# Designing a minibinder for an AraC family transcriptional regulator from Eubacteriales

Target sequence: MRNFYVLATALDYIENNICNNFSLDVVAKVCSSSLSNLHKLFSYAFGYSIKDYIQRRRHSLACHDLVTTKMSILDIAIKYQYNSHEVFIRAFKKLRGESPSTYRKNHSLPNLYQS

Starting binder sequence: EEESEEEEAEIMSPVFDREIRRMLKELFEYRDKFLGAVEEKRRRGEFDADDPEIMRLFFQVFRALRLLRRRLRERGADTDFVDRLLVRLLRALQ

Backbone model:
Amino acid sequence: MRNFYVLATALDYIENNICNNFSLDVVAKVCSSSLSNLHKLFSYAFGYSIKDYIQRRRHSLACHDLVTTKMSILDIAIKYQYNSHEVFIRAFKKLRGESPSTYRKNHSLPNLYQS
Amino acid sequence: EEESEEEEAEIMSPVFDREIRRMLKELFEYRDKFLGAVEEKRRRGEFDADDPEIMRLFFQVFRALRLLRRRLRERGADTDFVDRLLVRLLRALQ
Repeated sequence: MRNFYVLATALDYIENNICNNFSLDVVAKVCSSSLSNLHKLFSYAFGYSIKDYIQRRRHSLACHDLVTTKMSILDIAIKYQYNSHEVFIRAFKKLRGESPSTYRKNHSLPNLYQS
Repeated sequence: EEESEEEEAEIMSPVFDREIRRMLKELFEYRDKFLGAVEEKRRRGEFDADDPEIMRLFFQVFRALRLLRRRLRERGADTDFVDRLLVRLLRALQ
């Protein structure tokens, strides 16, 4: 159960800071755990790394912003701490299979209501 | 007679065969047992994450969740809802 407390604490920090720049060393310190242990816990619980978790969360939130807001692709990349517009586009296409602009065009609906 | 299960099947993707649907039903039952027990203990001011009943119920839902994620991956399906559920369960322990 201690390891699940560590994991929950890490997740709280990550989710509260998902749009902010932070190091994984800070996450480890907040959890009173080693970075090595955090990597093992994320692999065990999710089947992928803590870095992949953060990337997947930022991607999911970016998808939401693409279909629900008029934010530019550049502004979304900045919001989610991608190093550049081009880095964001490559990462998005790798995960989704299409560009952010194509995703927005294909998935934006008038009066979209999220629950 | 449009069934709510048909609407749920539409939400659950075309890769949701009979095995996946059975595993989802089991997962939701374990989720409800765990979250219900946590809610009851908190309402009484008696919640302790190290409570043997809470621990047993958590591991039961956690195991079901991990098995379902593996089966979804084998079918090439998105696992986001399973991962979001895991986050919710972990936060309930705090």

Every structure here is predicted, and every effect on binding is a computed judgement of that structure's interface, not a measurement.

## Helix 4 and the target's aromatic residues

Problem: What happens when the binder changes from D to E at position 83, in helix 4?

Solution: The variant ranks far lower than the starting design, which stays the reference, the best design so far. D83 rests against target F46 and Y48 and hydrogen-bonds to Y48. With E83, the binder cannot be placed reliably. The charge is unchanged, so the extra length is the likely difficulty.

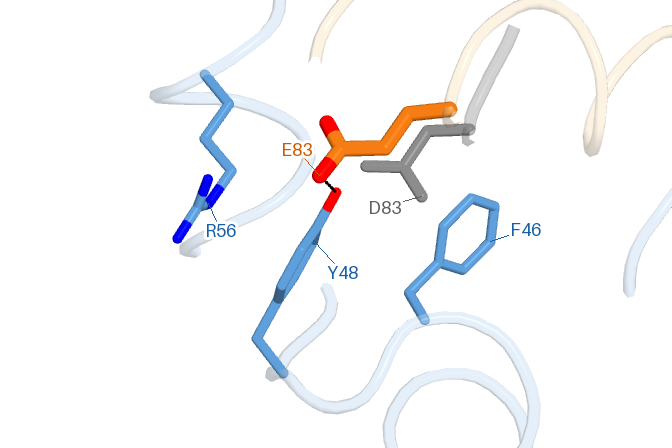
D to E at position 83, with the old side chain gray, the new one orange, and target F46, Y48 and R56 blue. Dashes in these pictures mark polar contacts in a single prediction; the text follows the consensus of the predictions, so the two can differ.

Problem: How does the binder fare with R to Q at position 73 in helix 3, plus R to K at position 84 and L to V at position 86 in helix 4?

Solution: Computed binding goes down sharply, and no dependable complex emerges. In the reference, R73 hydrogen-bonds to the backbone of target F46, R84 makes a salt bridge with target E15 and a hydrogen bond to Y53, and L86 covers target A45 and F46. Shorter side chains may fail to reach these partners, but no single substitution can be blamed.

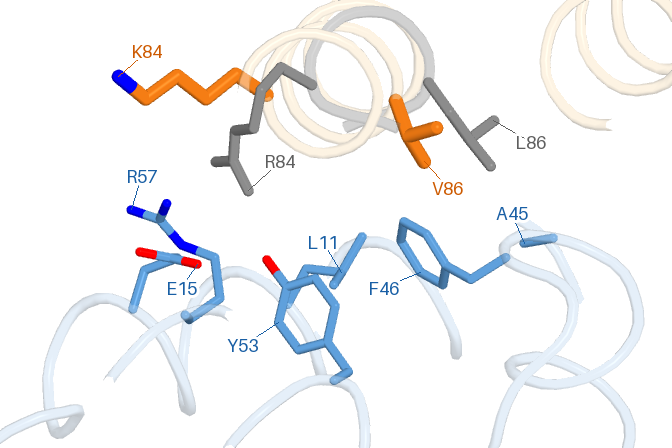
L to V at position 86 and R to K at position 84, with target E15, A45, F46, Y53 and R57.

## Near the target's N-terminus, and outside the interface

Problem: What follows from M to K at position 55, in helix 3?

Solution: This variant is predicted to bind much more tightly and becomes the reference. Both side chains lie against target M1, so the contacts do not explain the gain. Perhaps lysine suits a partly exposed site, offering a carbon chain for packing and a charged tip for water.

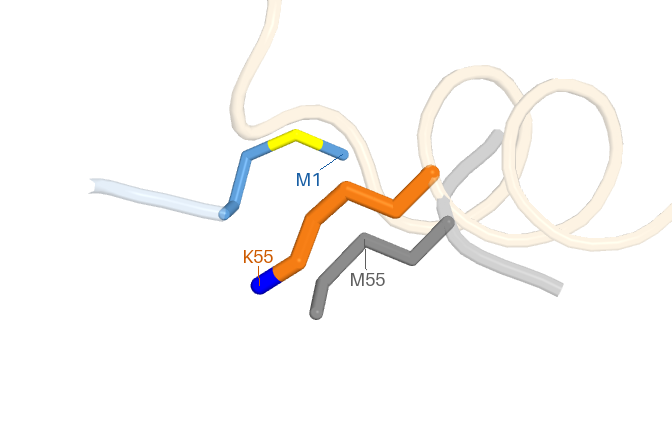
M to K at position 55, beside target M1.

Problem: Does E to A at position 10, in helix 1, make a difference?

Solution: The substitution is predicted to be neutral and is not kept. Neither residue has a lasting contact with the target, which fits the lack of effect.

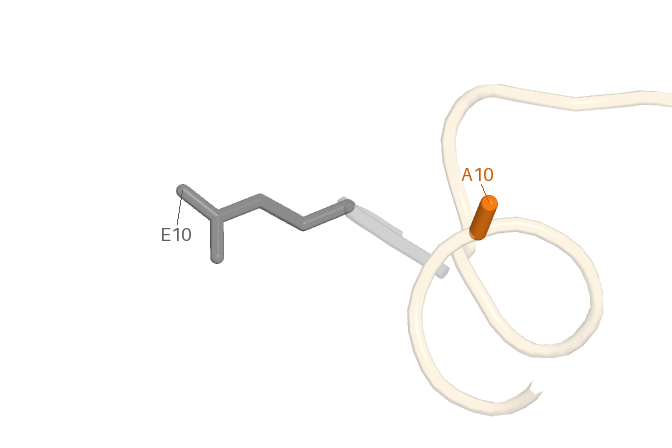
E to A at position 10, with the old binder overlaid on the new pose and no target residue close enough to draw.

Problem: What is the effect of K to L at position 55?

Solution: The modelled interface deteriorates greatly, so K55 stays. Lysine touches target M1, whereas the leucine variant has no trustworthy placement. Having outranked both methionine and leucine, lysine seems to offer something that a purely nonpolar side chain lacks.

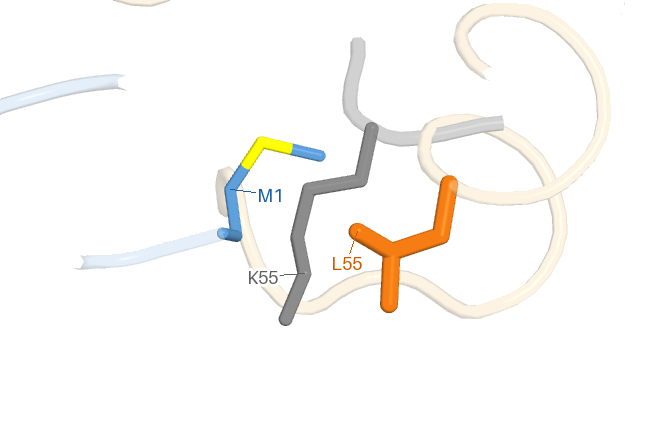
K to L at position 55, beside target M1.

Problem: How does A to R at position 49, in a binder loop, compare?

Solution: It ranks about level, and the reference keeps alanine. Both residues lean on target Y5. The variant adds a backbone hydrogen bond from position 49 to that tyrosine, and binder L93 also reaches it. Extra contacts therefore need not raise computed binding.

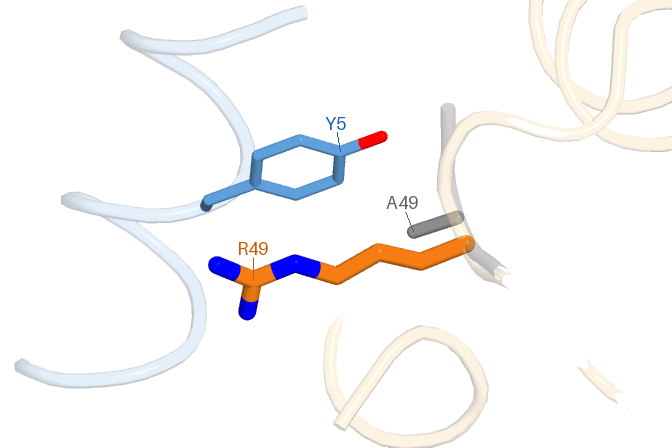
A to R at position 49, next to target Y5.

## The face formed by helices 3 and 4

Problem: What comes of combining D to S at position 50, in the loop, with F to Y at position 62 and R to H at position 69, in helix 3?

Solution: The variant is predicted to bind more weakly and is dropped. F62 spans target F4, Y44 and A45, while Y62 retains only F4. R69 hydrogen-bonds to the backbone of target A45 and lies along F46, which the shorter H69 merely grazes. Position 50 is peripheral either way. The helix 3 losses are plausible causes, though neither is tested alone.

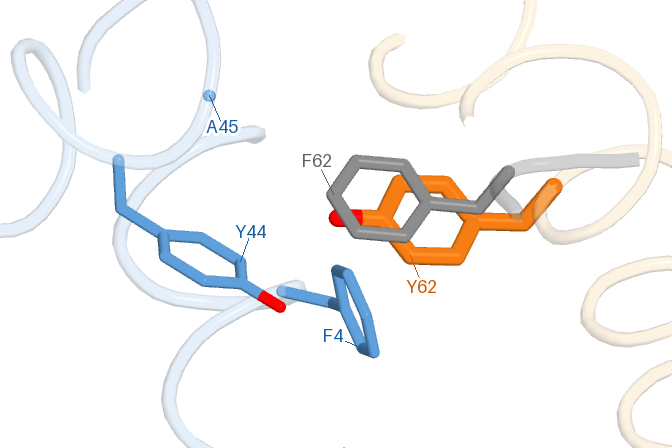
F to Y at position 62, with target F4, Y44 and A45.

Problem: Where does D to Y at position 83 rank?

Solution: It ranks far below the reference. Y83 still sits against target F46 and Y48, but the hydrogen bond to Y48 disappears, and a new one from binder R73 to the backbone of target G47 does not compensate. Together with the glutamate result, this suggests a need for a short, precisely placed hydrogen-bond acceptor.

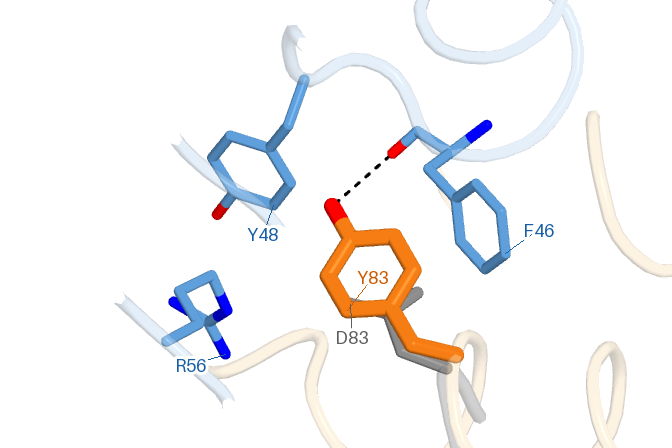
D to Y at position 83, with target F46, Y48 and R56.

Problem: What does F to Y at position 58, in helix 3, do?

Solution: Computed binding falls steeply, so phenylalanine stays. F58 nestles against target M1 and F4, while the tyrosine variant finds no convincing position on the target. The added hydroxyl may be hard to accommodate among these nonpolar neighbours.

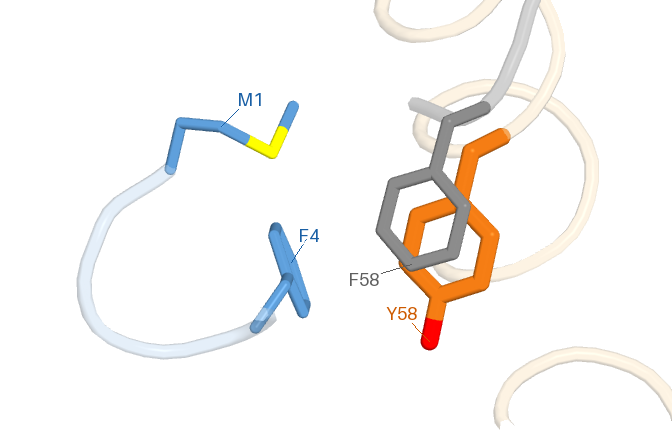
F to Y at position 58, with target M1 and F4.

Problem: What results from R to Q at position 66 in helix 3, with D to E at position 80 and R to M at position 84 in helix 4?

Solution: The modelled interface improves, and all three substitutions enter the reference. R66 packs against and hydrogen-bonds to target Y44, whereas Q66 bonds to the backbone of both Y44 and A45. D80 has no stable partner, but the longer E80 hydrogen-bonds to target S60. R84 by now only brushes target R57, while M84 packs against Y53 and R57. These gains may together outweigh binder F62 losing touch with target A45, but their separate shares are unknown.

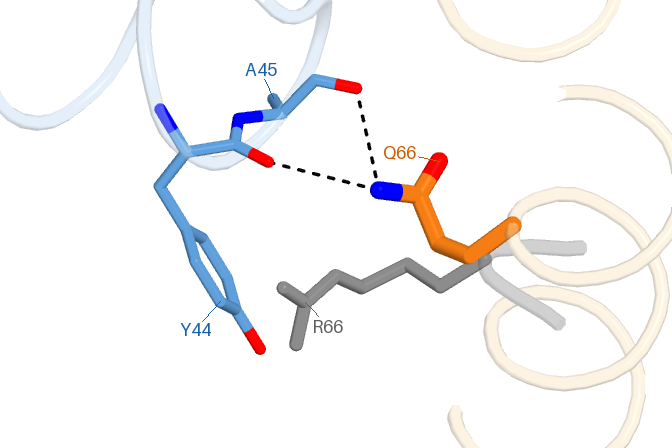
R to Q at position 66, with target Y44 and A45.

Problem: How does the binder respond to F to W at position 58, Q to M at position 66 and L to K at position 90?

Solution: The combination is predicted to be strongly deleterious and is set aside. The binder adopts a different pose, in which none of the new residues holds a steady contact. F58's packing against target F4 is gone, as are Q66's hydrogen bonds and the fit of L90, in helix 4, among target F4, L7, A8 and L11. A bulkier ring, a missing amide and a charge in a hydrophobic patch could each contribute.

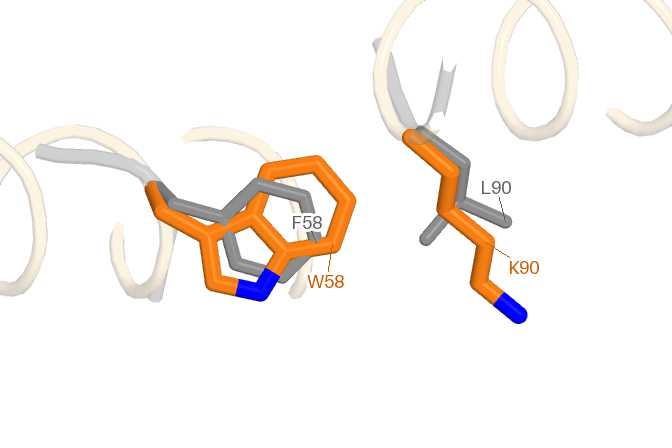
L to K at position 90 and F to W at position 58, with the old binder overlaid on the new pose and no target residue close enough to draw.

Problem: What about Q to N at position 66, together with E to L at position 80 and R to Q at position 91, both in helix 4?

Solution: Computed binding goes down, and the reference stands. N66 only skims target A45, lacking glutamine's bonds to the backbone, and L80 cannot hydrogen-bond to target S60. R91's salt bridge with target D12 becomes a hydrogen bond from Q91. Binder Q94 also bonds to D12, while binder M84 loses target Y53. Poorer polar pairing overall is a reasonable explanation.

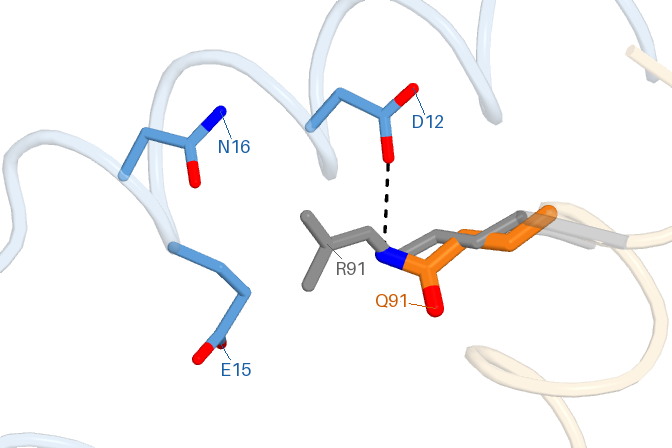
R to Q at position 91, with target D12, E15 and N16.

Problem: How does a variant with F to R at position 62, D to E at position 83 and L to K at position 90 compare?

Solution: It ranks far lower, with no reliable bound arrangement. In the reference, F62 meets target F4 and Y44, D83 hydrogen-bonds to target Y48, and L90 occupies the hydrophobic patch. Charges probably suit positions 62 and 90 poorly, but E83 alone is already very unfavorable in the starting design and might account for the result.

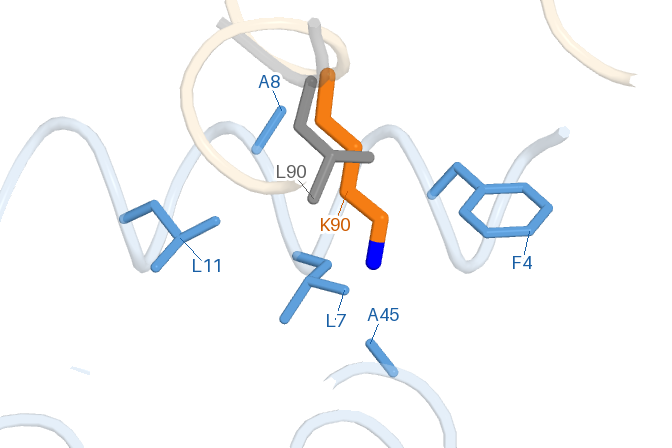
L to K at position 90, with the variant overlaid on the earlier design's pose, beside target F4, L7, A8 and L11.

Problem: What is the outcome of K to F at position 55 and F to L at position 59, both in helix 3, plus L to I at position 90?

Solution: The variant is predicted to bind far more weakly and is discarded. F55 keeps lysine's contact with target M1 and adds F4. However, L59 hardly reaches target F4, where F59 covers both M1 and F4, and I90 keeps target L7, A8 and L11 but loses F4. Elsewhere, binder F62 and Q94 gain contacts while Q66 and M84 each lose a partner. All the new residues are hydrophobic, so shape may matter, as may the loss of K55.

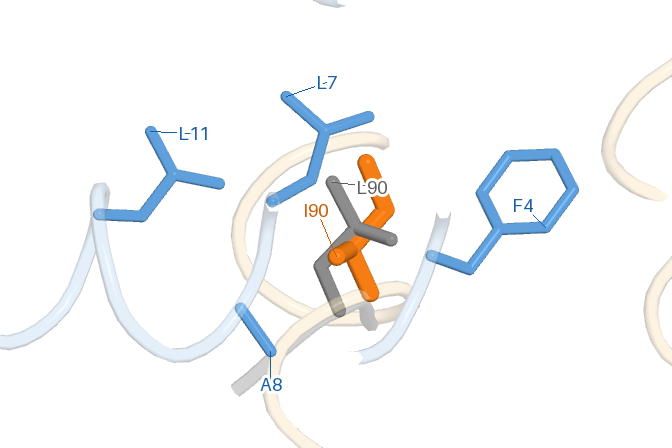
L to I at position 90, among target F4, L7, A8 and L11.

## The binder's ends and outer surface

Problem: Does E to S at position 1, the binder's N-terminus, matter?

Solution: Computed binding is essentially unchanged, and glutamate stays. Neither residue engages the target consistently.

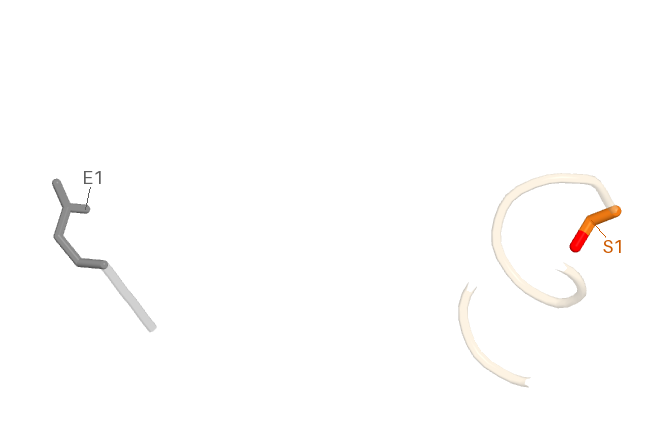
E to S at position 1, with the old binder overlaid on the new pose and no target residue close enough to draw.

Problem: What happens with L to V at position 93, at the end of helix 4?

Solution: The modelled interface deteriorates, so leucine is retained. Both residues touch target M1, but binder Q66 loses its hydrogen bond to the backbone of target A45. The shorter, branched valine may alter how the binder sits, although the local contacts do not show this.

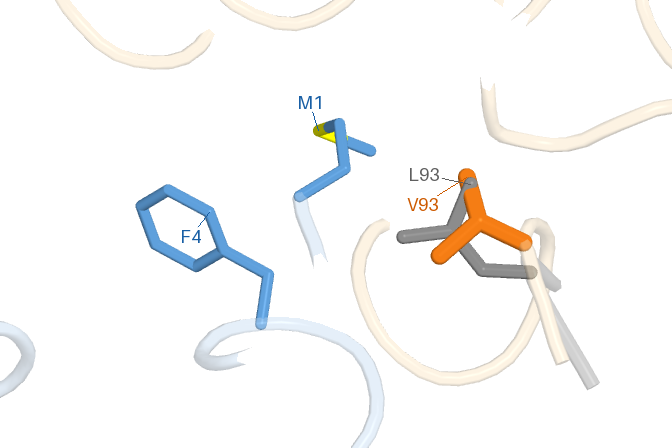
L to V at position 93, with target M1 and F4.

Problem: What does Q to L at position 94, the binder's C-terminus, bring?

Solution: The substitution is predicted to be beneficial and joins the reference. Q94 touches target A8 and hydrogen-bonds to T9. L94 gives up that bond but spreads across target Y5, A8 and D12. Broader packing along the target helix seems worth more than a hydrogen bond at the chain's end.

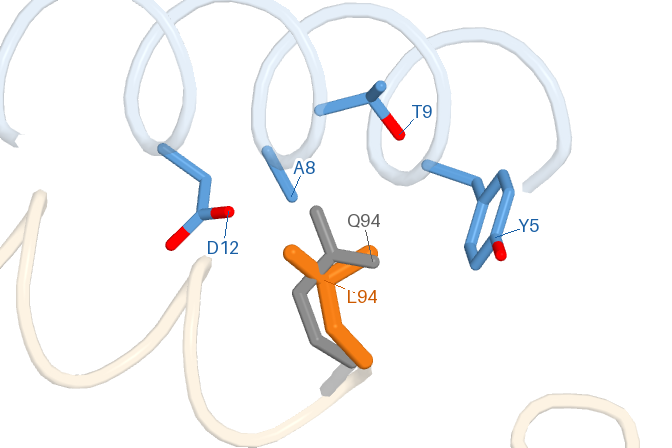
Q to L at position 94, with target Y5, A8, T9 and D12.

Problem: How does E to R at position 29, in helix 2, fare?

Solution: The variant ranks about the same and is not adopted. Neither side chain keeps contact with the target, which probably explains why reversing the charge matters so little.

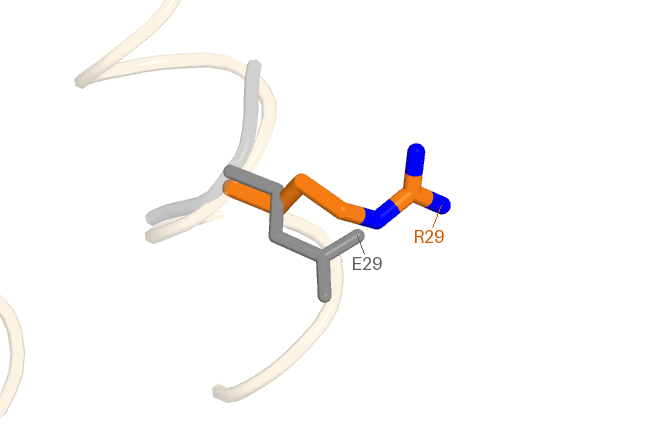
E to R at position 29, with no target residue close enough to draw.

## What this target wants from a binder

The best design ranks far higher than the start and has a confidently predicted interface. It carries the new residues K55, Q66, E80, M84 and L94.

Final binder sequence: EEESEEEEAEIMSPVFDREIRRMLKELFEYRDKFLGAVEEKRRRGEFDADDPEIKRLFFQVFRALQLLRRRLRERGADTEFVDMLLVRLLRALL

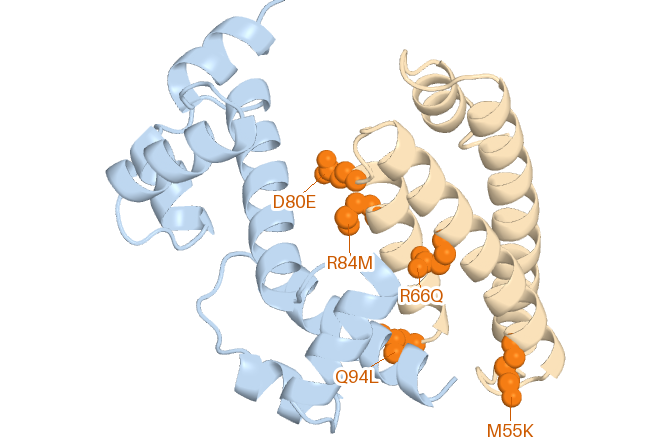
The whole final complex, with the target pale blue, the binder pale orange and the side chains that differ from the start as orange spheres.

The predictions favor a hydrophobic core on helices 3 and 4. Binder F58, F59 and F62 gather around target F4, and binder L90 fits among target F4, L7, A8 and L11. Binder L86 and V87 cover target F46. At the edge, single substitutions support lysine at 55 and leucine at 93, both beside target M1, and leucine at 94 along target Y5, A8 and D12.

Around this core, the predictions favor polar side chains of suitable reach, most clearly aspartate at 83 for target Y48. Binder Q66, R69 and R73 hydrogen-bond to the target backbone from Y44 to F46, E80 reaches target S60, and R91 pairs with target D12, while the nonpolar M84 lies against target R57. Support for these residues, apart from D83, comes only from combined substitutions.

The predictions argue against glutamate or tyrosine at 83, tyrosine at 58, leucine at 55 and valine at 93. Less directly, they disfavor charges in the hydrophobic core and shortened hydrogen-bonding side chains. The substitutions tried away from the interface, at positions 1, 10 and 29, leave computed binding about the same.